# Reading the interface between a minibinder and UPF0201 protein B6U94_00490

The starting design is a 73-residue minibinder that lays two helices against UPF0201 protein B6U94_00490 from Thermoprotei. Nothing here is measured in the lab: structures and binding outcomes are all computational predictions.

Target (possibly one domain of the protein): MKIKVRAIIYPTEDEERVIKCINNFFNLENIEVKKVGEQKVVIGTSMGHRALEKLYHALRREKVLDAARQYIKRGKSERSVVFYLNKQVAYVGRLSFASFEFGESPLGAIVVEIETSEPNKLIRWLTPRTKDGKPIEKVKPPDDP

Starting binder: SEREKRRERYKRQLYFTASMFLRYAKNGKISKEEAYAMFEYLFSPALEAAERAGDPEFVRELRRMKNEFKRRL

This is the structural model for those sequences.
């Protein structure tokens, strides 16, 4: 699977703090800051499910599996999953989902794009269904390269 | 002036964002200590830029705004 994580760096922010927001929840092999139009953007990319291990553990620590599942399912397509995290609370290590890139997170969201041939397996691995707050299944992550 | 317009827009953006952080703390989404860290996230780059620009009046304005939000926690 291919993972891409991005966030806008607003003029009122510094790069290192925005990168920390991303690094609190992702293990990315490559992180670059580039200008896209007039916007400064941090873009992180990685291959394989290891990039998502921090997120996997945070989802269980914060006990937000059911809510997260609904957010992630909304962004599912045939070969990808797209979802959004509140960038600002991510800085202090809090995991919170947003429905959109803008409007809920004060300085934009962290945008997470995952390309995989097995999006349903990804959702079941990250955000399994729960009963009484506990996962009812444990599946392997997608095995695509 | 254009400089004053940019400065006022910048202050307005900082104020709006800090207000959202304060709301997060008031709603229990984050702790008081986490809100302090988020105020540093927001105001420290702005203060550094104002100091580099040699703009002591703007530095005082930004410090005043930061302290007002910290008091409201």
């Amino acid at each position: 699977m291919k993972i891409k994580v991005r966030a806008i760096i607003y003029p009122t922010e510094d790069e290192e703090r925005v990168i920390k927001c991303i690094n609190n929840f992702f293990n990315l092999e490559n992180i670059e800051v580039k200008k896209v139009g007039e916007q400064k953007v941090v873009i992180g990319t990685s291959m394989g499910h290891r990039a998502l291990e921090k997120l996997y553990h945070a989802l269980r620590r914060e006990k937000v599996l059911d809510a997260a599942r609904q957010y992630i399912k909304r962004g599912k397509s045939e070969r990808s999953v797209v979802f959004y995290l509140n960038k600002q609370v991510a800085y202090v290590g809090r995991l919170s989902f947003a429905s959109f890139e803008f409007g809920e997170s004060p300085l934009g969201a962290i945008v997470v794009e995952i390309e995989t041939s097995e999006p349903n397996k990804l959702i079941r691995w990250l955000t399994p269904r729960t009963k009484d707050g506990k996962p009812i299944e444990k599946v392997k992550p997608p095995d695509d390269p | 002036s254009e400089r004053e317009k940019r400065r006022e827009r910048y202050k307005r953006q900082l104020y709006f964002t800090a207000s959202m952080f304060l709301r997060y703390a008031k709603n229990g989404k984050i702790s008081k200590e986490e809100a302090y860290a988020m105020f540093e996230y927001l105001f420290s780059p702005a203060l550094e830029a104002a100091e580099r620009a040699g703009d002591p009046e703007f530095v005082r304005e930004l410090r005043r705004m930061k302290n007002e939000f910290k008091r409201r926690l």

On binder helix 1, Y10 and L14 rest on target T12, while T17 and M20 cover the target's P106–L107 loop. Binder F21 lies against target Q88, and binder Y24 touches target V89 and hydrogen-bonds to N86. In the binder's connecting loop, K29 reaches target V89 and S96.

On helix 2, E34 forms a salt bridge with target R94, and M38 sits on target Q88, V89 and V92. Binder Y41 lies across target E13, R17, C21 and Y91, and binder P45 meets target E13 and D14.

Every replacement below is in the binder, and each mutant is built from and compared with the working design, meaning the best so far.

## F21Y and L42N

Versus the starting design, the F21Y/L42N mutant is predicted to be the stronger binder. Y21 packs on target Q88 just as phenylalanine does. On helix 2, L42 only grazes target T12 and L107, whereas N42 hydrogen-bonds to the T12 backbone. Binder Q13 also gains packing and hydrogen bonding with T12.

An amide plausibly suits exposed loop backbone better than leucine does, though the two replacements are not separated here. Both go into the working design.

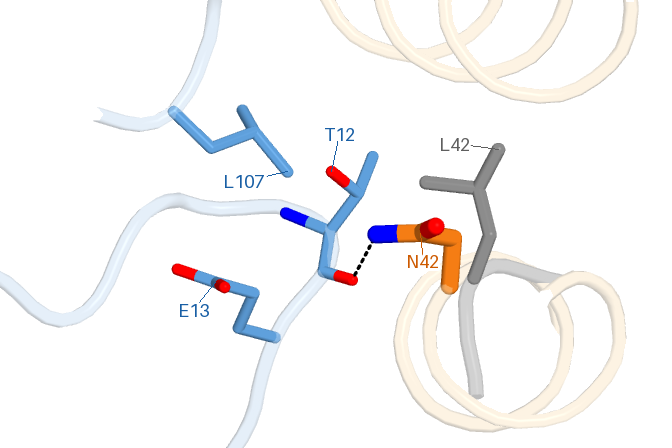
L42N beside target T12, E13 and L107, with the old side chain gray, the new one orange and target residues blue. Dashes in these pictures mark polar contacts in a single prediction; only those that persist from model to model count as bonds in the text.

## Y10D, M38R and S44T

Should Y10D, M38R and S44T be made, recognition of the target is predicted to deteriorate sharply. No reliable binding pose emerges, so only the old contacts can guide us. Binder Y10 rests on target P11, M38 covers target Q88, V89 and V92, and S44 skims target R17. Putting charges on a proline ring and a valine-rich patch may be the problem. The working design stays.

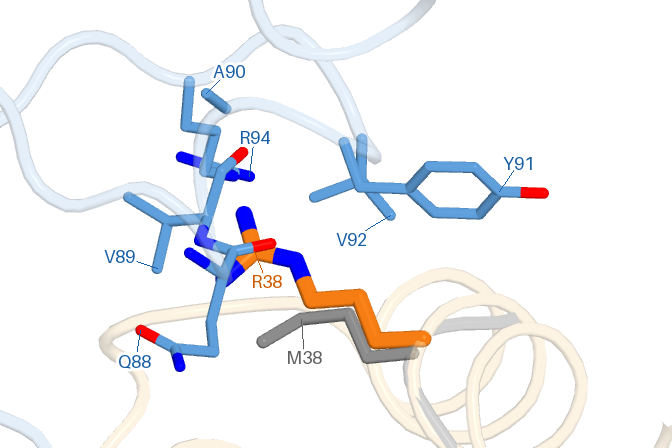
M38R laid onto the earlier design's pose, near target Q88, V89, Y91, V92 and R94.

## Y21L, Y24Q and N42L

The Y21L/Y24Q/N42L mutant is expected to bind far more weakly than the working design, and it cannot be placed with confidence. It removes the helix 1 rings lying on target Q88 and V89, along with the amide bonded to the target T12 backbone. The starting design docks with L42, so that reversion alone seems unlikely to explain the lost pose. None of these is kept.

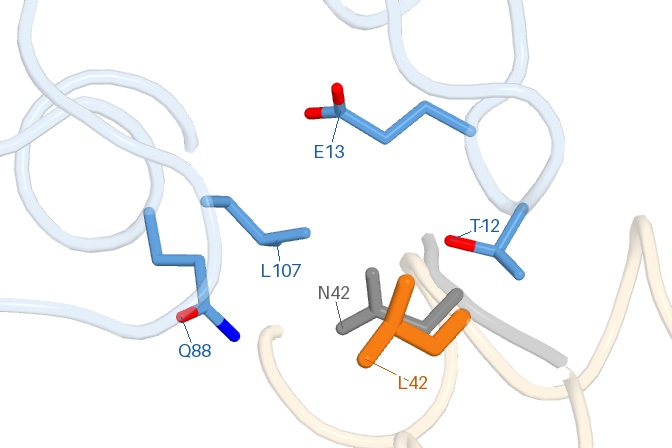
N42L with target T12, E13, Q88 and L107.

## Q13A, L14N and K29I

The predicted outcome of Q13A, L14N and K29I is a loss of binding. A13 still touches target T12 but cannot make glutamine's hydrogen bonds, and N14 gives up leucine's light contact there. The backbone hydrogen bond from binder K29 to target R94 fades to a glancing touch with isoleucine.

Elsewhere, binder Y21, Y41 and N42 gain contacts with target Q88, while binder F16, T17 and Y24 come off target P106, L107 and V89 respectively. Helix 1 appears to loosen, and the mutant is dropped.

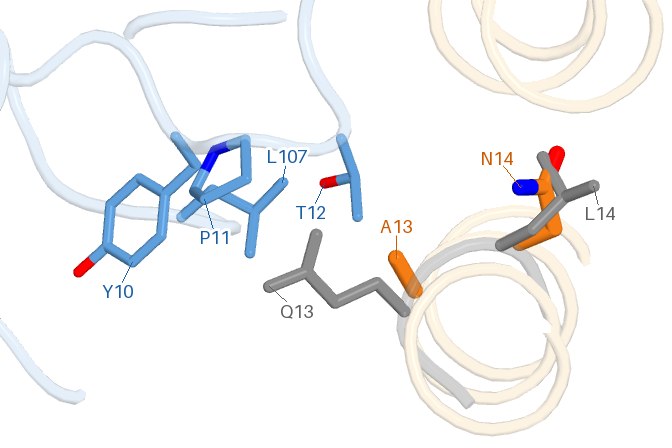
Q13A and L14N beside target Y10, P11, T12 and L107.

## F39L

F39L, on helix 2, is predicted to weaken binding greatly, leaving no dependable pose. F39 has no lasting contact with the target, so the interface does not explain this. The ring may support the binder's own helix packing, but that is an inference. F39 stays.

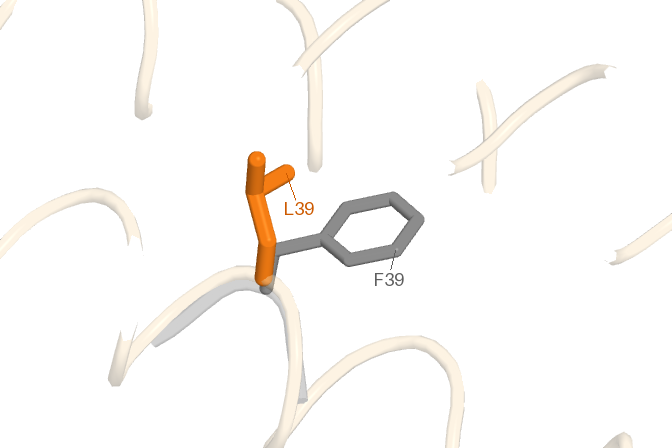
F39L, with no target residue close enough to be drawn.

## Y10I and K29R

Against the working design, the Y10I/K29R mutant is modelled as a much weaker binder. Binder Y10 packs on target P11, but I10 only brushes T12. R29 hydrogen-bonds to target S96 in place of lysine's backbone bond to R94.

Binder L14 and N42 gain contacts with target T12, and binder Y21 bonds to target Q88, yet these do not compensate. Losing the ring against proline is a plausible cost, although it is not isolated. The pair is set aside.

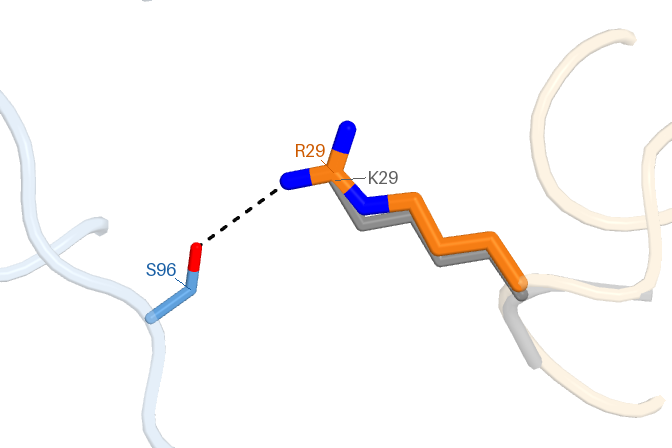
K29R near target S96.

## M20A, A37R and Y41N

With M20A, A37R and Y41N, recognition is expected to deteriorate badly, and no convincing pose is found. Alanine is probably too short to replace M20 on target P106. Asparagine cannot match the reach of Y41, which spans target E13, R17, C21 and Y91 and hydrogen-bonds to E13. Arginine also adds bulk and charge where A37 just meets target Y91 and V92. Any of these could matter, and none is retained.

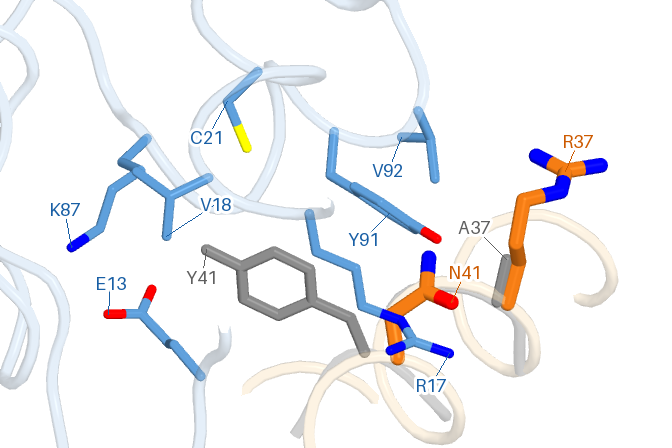
Y41N and A37R laid onto the earlier design's pose, near target E13, R17, C21, Y91 and V92.

## Y24N, A37V and A46I

The Y24N/A37V/A46I mutant is predicted to show far weaker binding, with no trustworthy pose. Y24N takes the ring off target V89. Binder A37 lightly touches target Y91 and V92, and binder A46 does the same at target T12. Their replacements are beta-branched, which helices favor less than alanine, and may crowd those spots. The working design is unchanged.

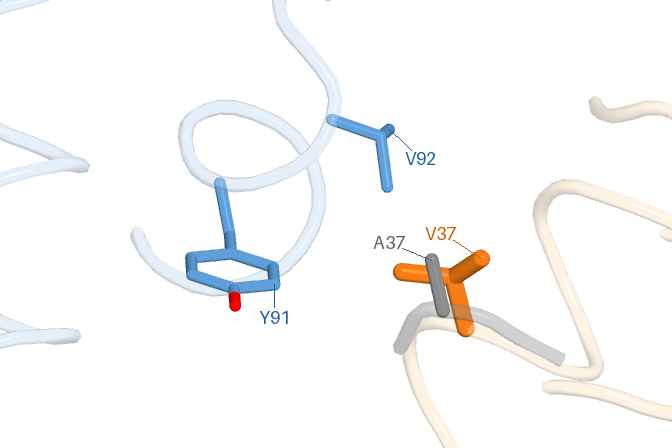
A37V beside target Y91 and V92.

## A46Q

The computed outcome of A46Q is a large loss of binding, and the complex no longer takes a well-defined pose. Alanine makes only faint contact with target T12, yet this replacement is enough by itself. Helix 2 may need a small residue here to settle against the target loop. A46 remains.

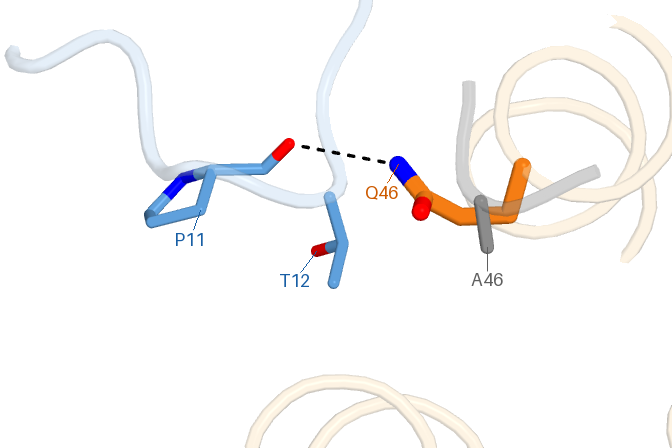
A46Q beside target P11 and T12.

## E34V, M38N and P45Q

E34V, M38N and P45Q together are predicted to weaken binding severely, with no credible pose. Valine cannot keep the salt bridge from binder E34 to target R94. Asparagine is shorter and more polar than M38, which covers target Q88, V89 and V92. Glutamine replaces the compact P45 ring nestled against target T12, E13 and D14. With so much of helix 2's contact surface altered, no single cause can be named. The mutant is discarded.

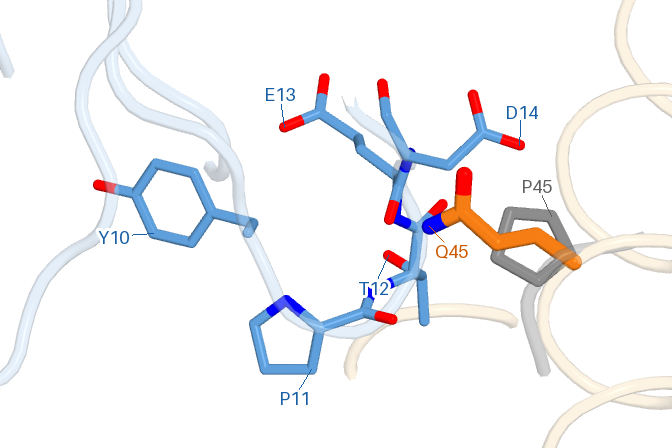
P45Q laid onto the earlier design's pose, beside target Y10 through D14.

## Q13L

Compared with the working design, the Q13L mutant is expected to be the stronger binder. Binder Q13 packs on target T12 and hydrogen-bonds to it, including its backbone. Leucine gives up those bonds and packs on both P11 and T12.

Covering the proline and threonine with a nonpolar side chain seems to be worth more than exposed hydrogen bonds, which compete with water. The alanine tried earlier offers much less of that surface. Q13L joins the working design.

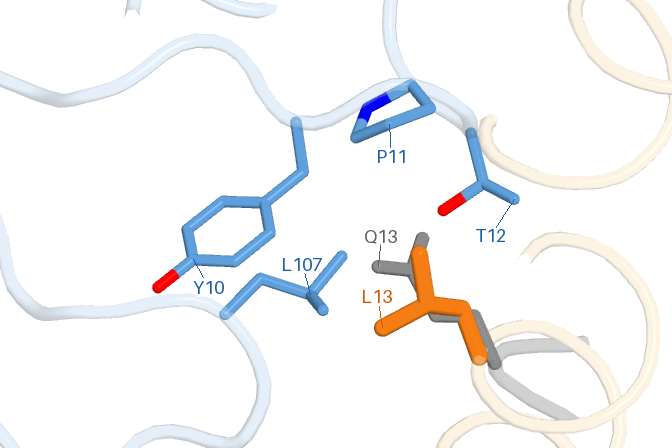
Q13L with target Y10, P11, T12 and L107.

## T17S, K29R and E33D

Should T17S, K29R and E33D be made, recognition is predicted to improve. On helix 1, T17 packs on target L107, whereas the smaller S17 hydrogen-bonds to target Q88. Binder L13 gains packing on target Y10, and binder M20 on target Q88, suggesting a closer fit.

R29 only skims target R94 and S96, without lysine's backbone bond, and position 33 makes no stable target contact before or after. Serine is the tempting explanation, but it is not tested alone. K29R's presence here also makes Y10I the likelier culprit in their earlier pairing. All three are carried forward.

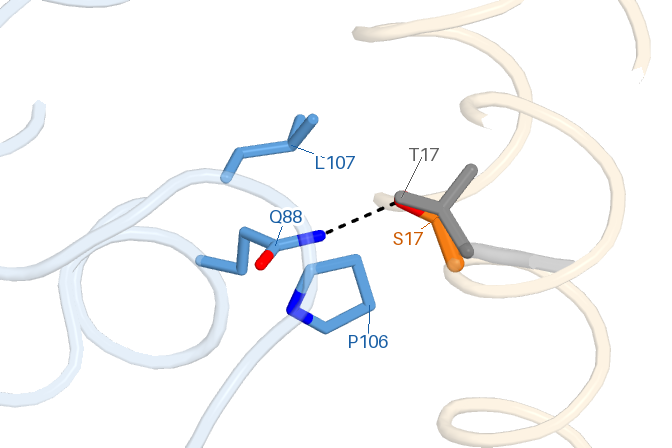
T17S with target Q88, P106 and L107.

## R29L

The R29L mutant is predicted to bind more weakly than the working design. Arginine brushes target R94 and S96, while leucine keeps only the light touch on R94. So small a contact change explains little, but a long polar residue may suit this loop better, which also fits the earlier K29I mutant. R29 stays.

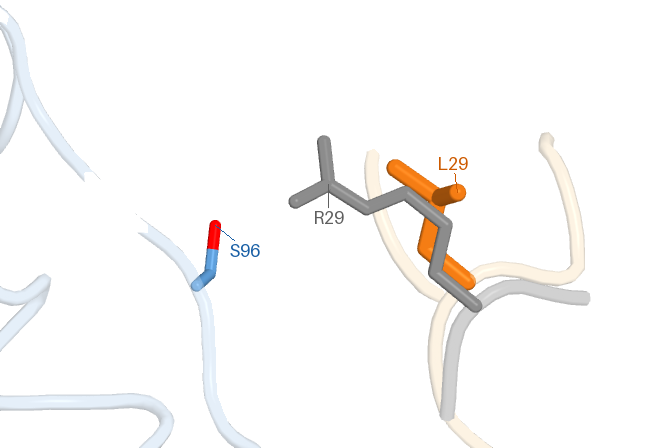
R29L near target S96.

## R29L, E34P and N42M

The expected outcome of R29L, E34P and N42M is a major loss of binding, without a reliable pose. R29L is already unfavorable alone. E34P removes the salt bridge to target R94 and may distort helix 2, while methionine lacks the N42 amide that bonds to the target T12 backbone. These additions likely deepen the loss, and nothing is kept.

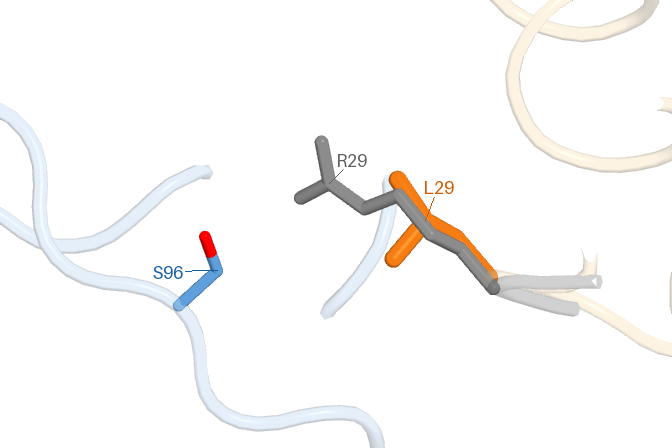
R29L laid onto the earlier design's pose, near target S96.

## R9M and N42Y

R9M with N42Y is predicted to weaken binding drastically, and the pose becomes uncertain. Binder R9 rests on target P11, a contact methionine could in principle keep. Tyrosine is much larger than N42 and may not fit where the amide meets the target T12 backbone. That is suggestive rather than isolated, and the working design stands.

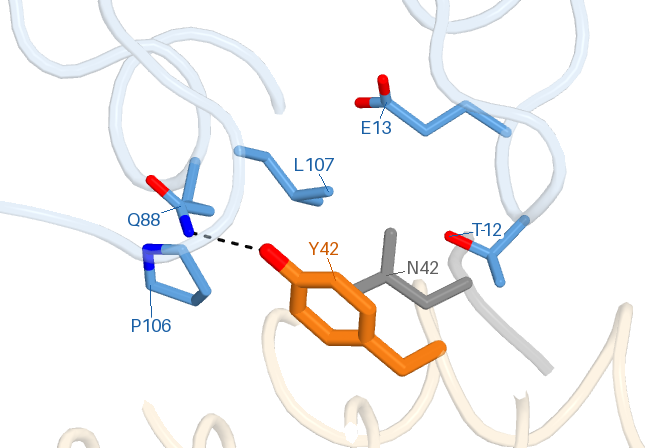
N42Y with target T12, E13, Q88, P106 and L107.

## L13R, M38I and A46F

Versus the working design, the L13R/M38I/A46F mutant is computed to be a far weaker binder. L13 covers target Y10, P11, T12 and L107, but R13 keeps only Y10 and L107. I38 retains methionine's partners, while F46 loses alanine's faint touch on target T12.

Helix 1 appears to shift. Binder R9 leaves target P11, and binder S17 and M20 leave target Q88. New contacts from binder Y10, S17 and Y21 to target T12, P106 and N86 respectively do not make up for it. Charge at 13 and bulk at 46 are both suspects, and the mutant is dropped.

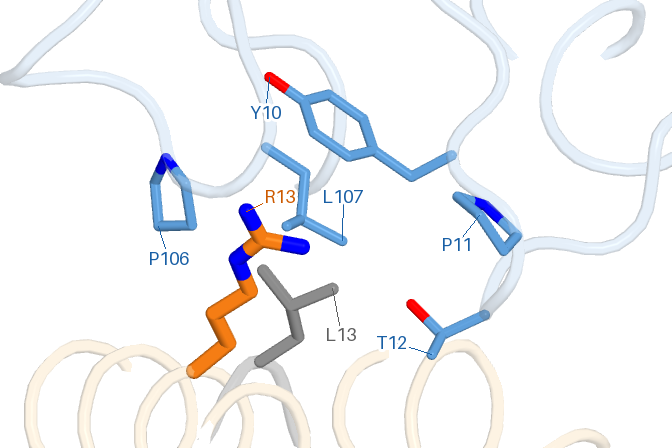
L13R with target Y10, P11, T12, P106 and L107.

## N42S

If N42S is made, recognition is expected to deteriorate steeply. Serine only grazes target T12 and L107, and the hydrogen bond to the T12 backbone disappears. Binder Y41 loses target Q88 and gains C21, while binder Y10 and L14 pick up target T12.

Since this replacement comes alone, it shows that being polar is not enough at 42. Asparagine's reach and geometry probably matter, so N42 stays.

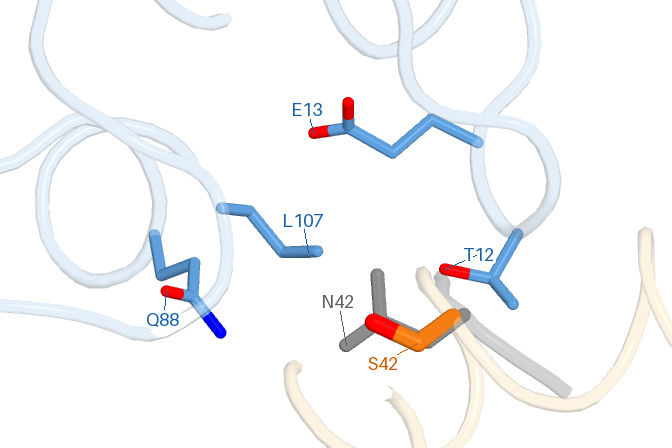
N42S with target T12, E13, Q88 and L107.

## The resulting design and what the target wants

The best design carries Q13L, T17S, F21Y, K29R, E33D and L42N. It is predicted to bind far better than the start, with a confidently modelled interface.

Final binder: SEREKRRERYKRLLYFSASMYLRYAKNGRISKDEAYAMFEYNFSPALEAAERAGDPEFVRELRRMKNEFKRRL

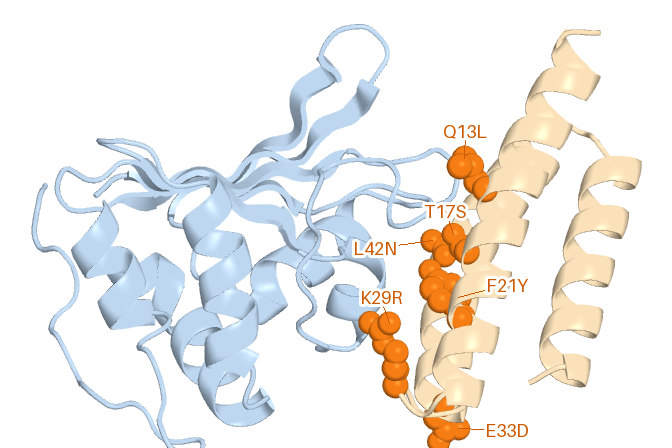
The whole final complex, with the target pale blue, the binder pale orange and side chains that differ from the start as orange spheres.

At the target's Y10–D14 loop, the predictions favor nonpolar cover from binder L13, a backbone hydrogen bond from N42 and a small residue at 46. Each has support from a single replacement. Binder R9, Y10 and P45 complete that patch.

Around target Q88, the favored arrangement has hydrogen bonds from binder S17 and Y21, with F16 and M20 on nearby target P106. Binder Y24 and M38 supply broad packing on the target's Q88–V92 stretch, Y41 spans target E13, R17, Q88 and Y91, and acidic E34 pairs with target R94. These preferences are less certain because they rest on combined replacements or on contacts alone.

The predictions favor keeping a long polar residue at binder position 29 and phenylalanine at 39, although neither makes much direct contact. They argue against enlarging A46 or replacing N42 and, more tentatively, against enlarging A37, stripping the interface tyrosines or putting charge at binder positions 10, 13 and 38.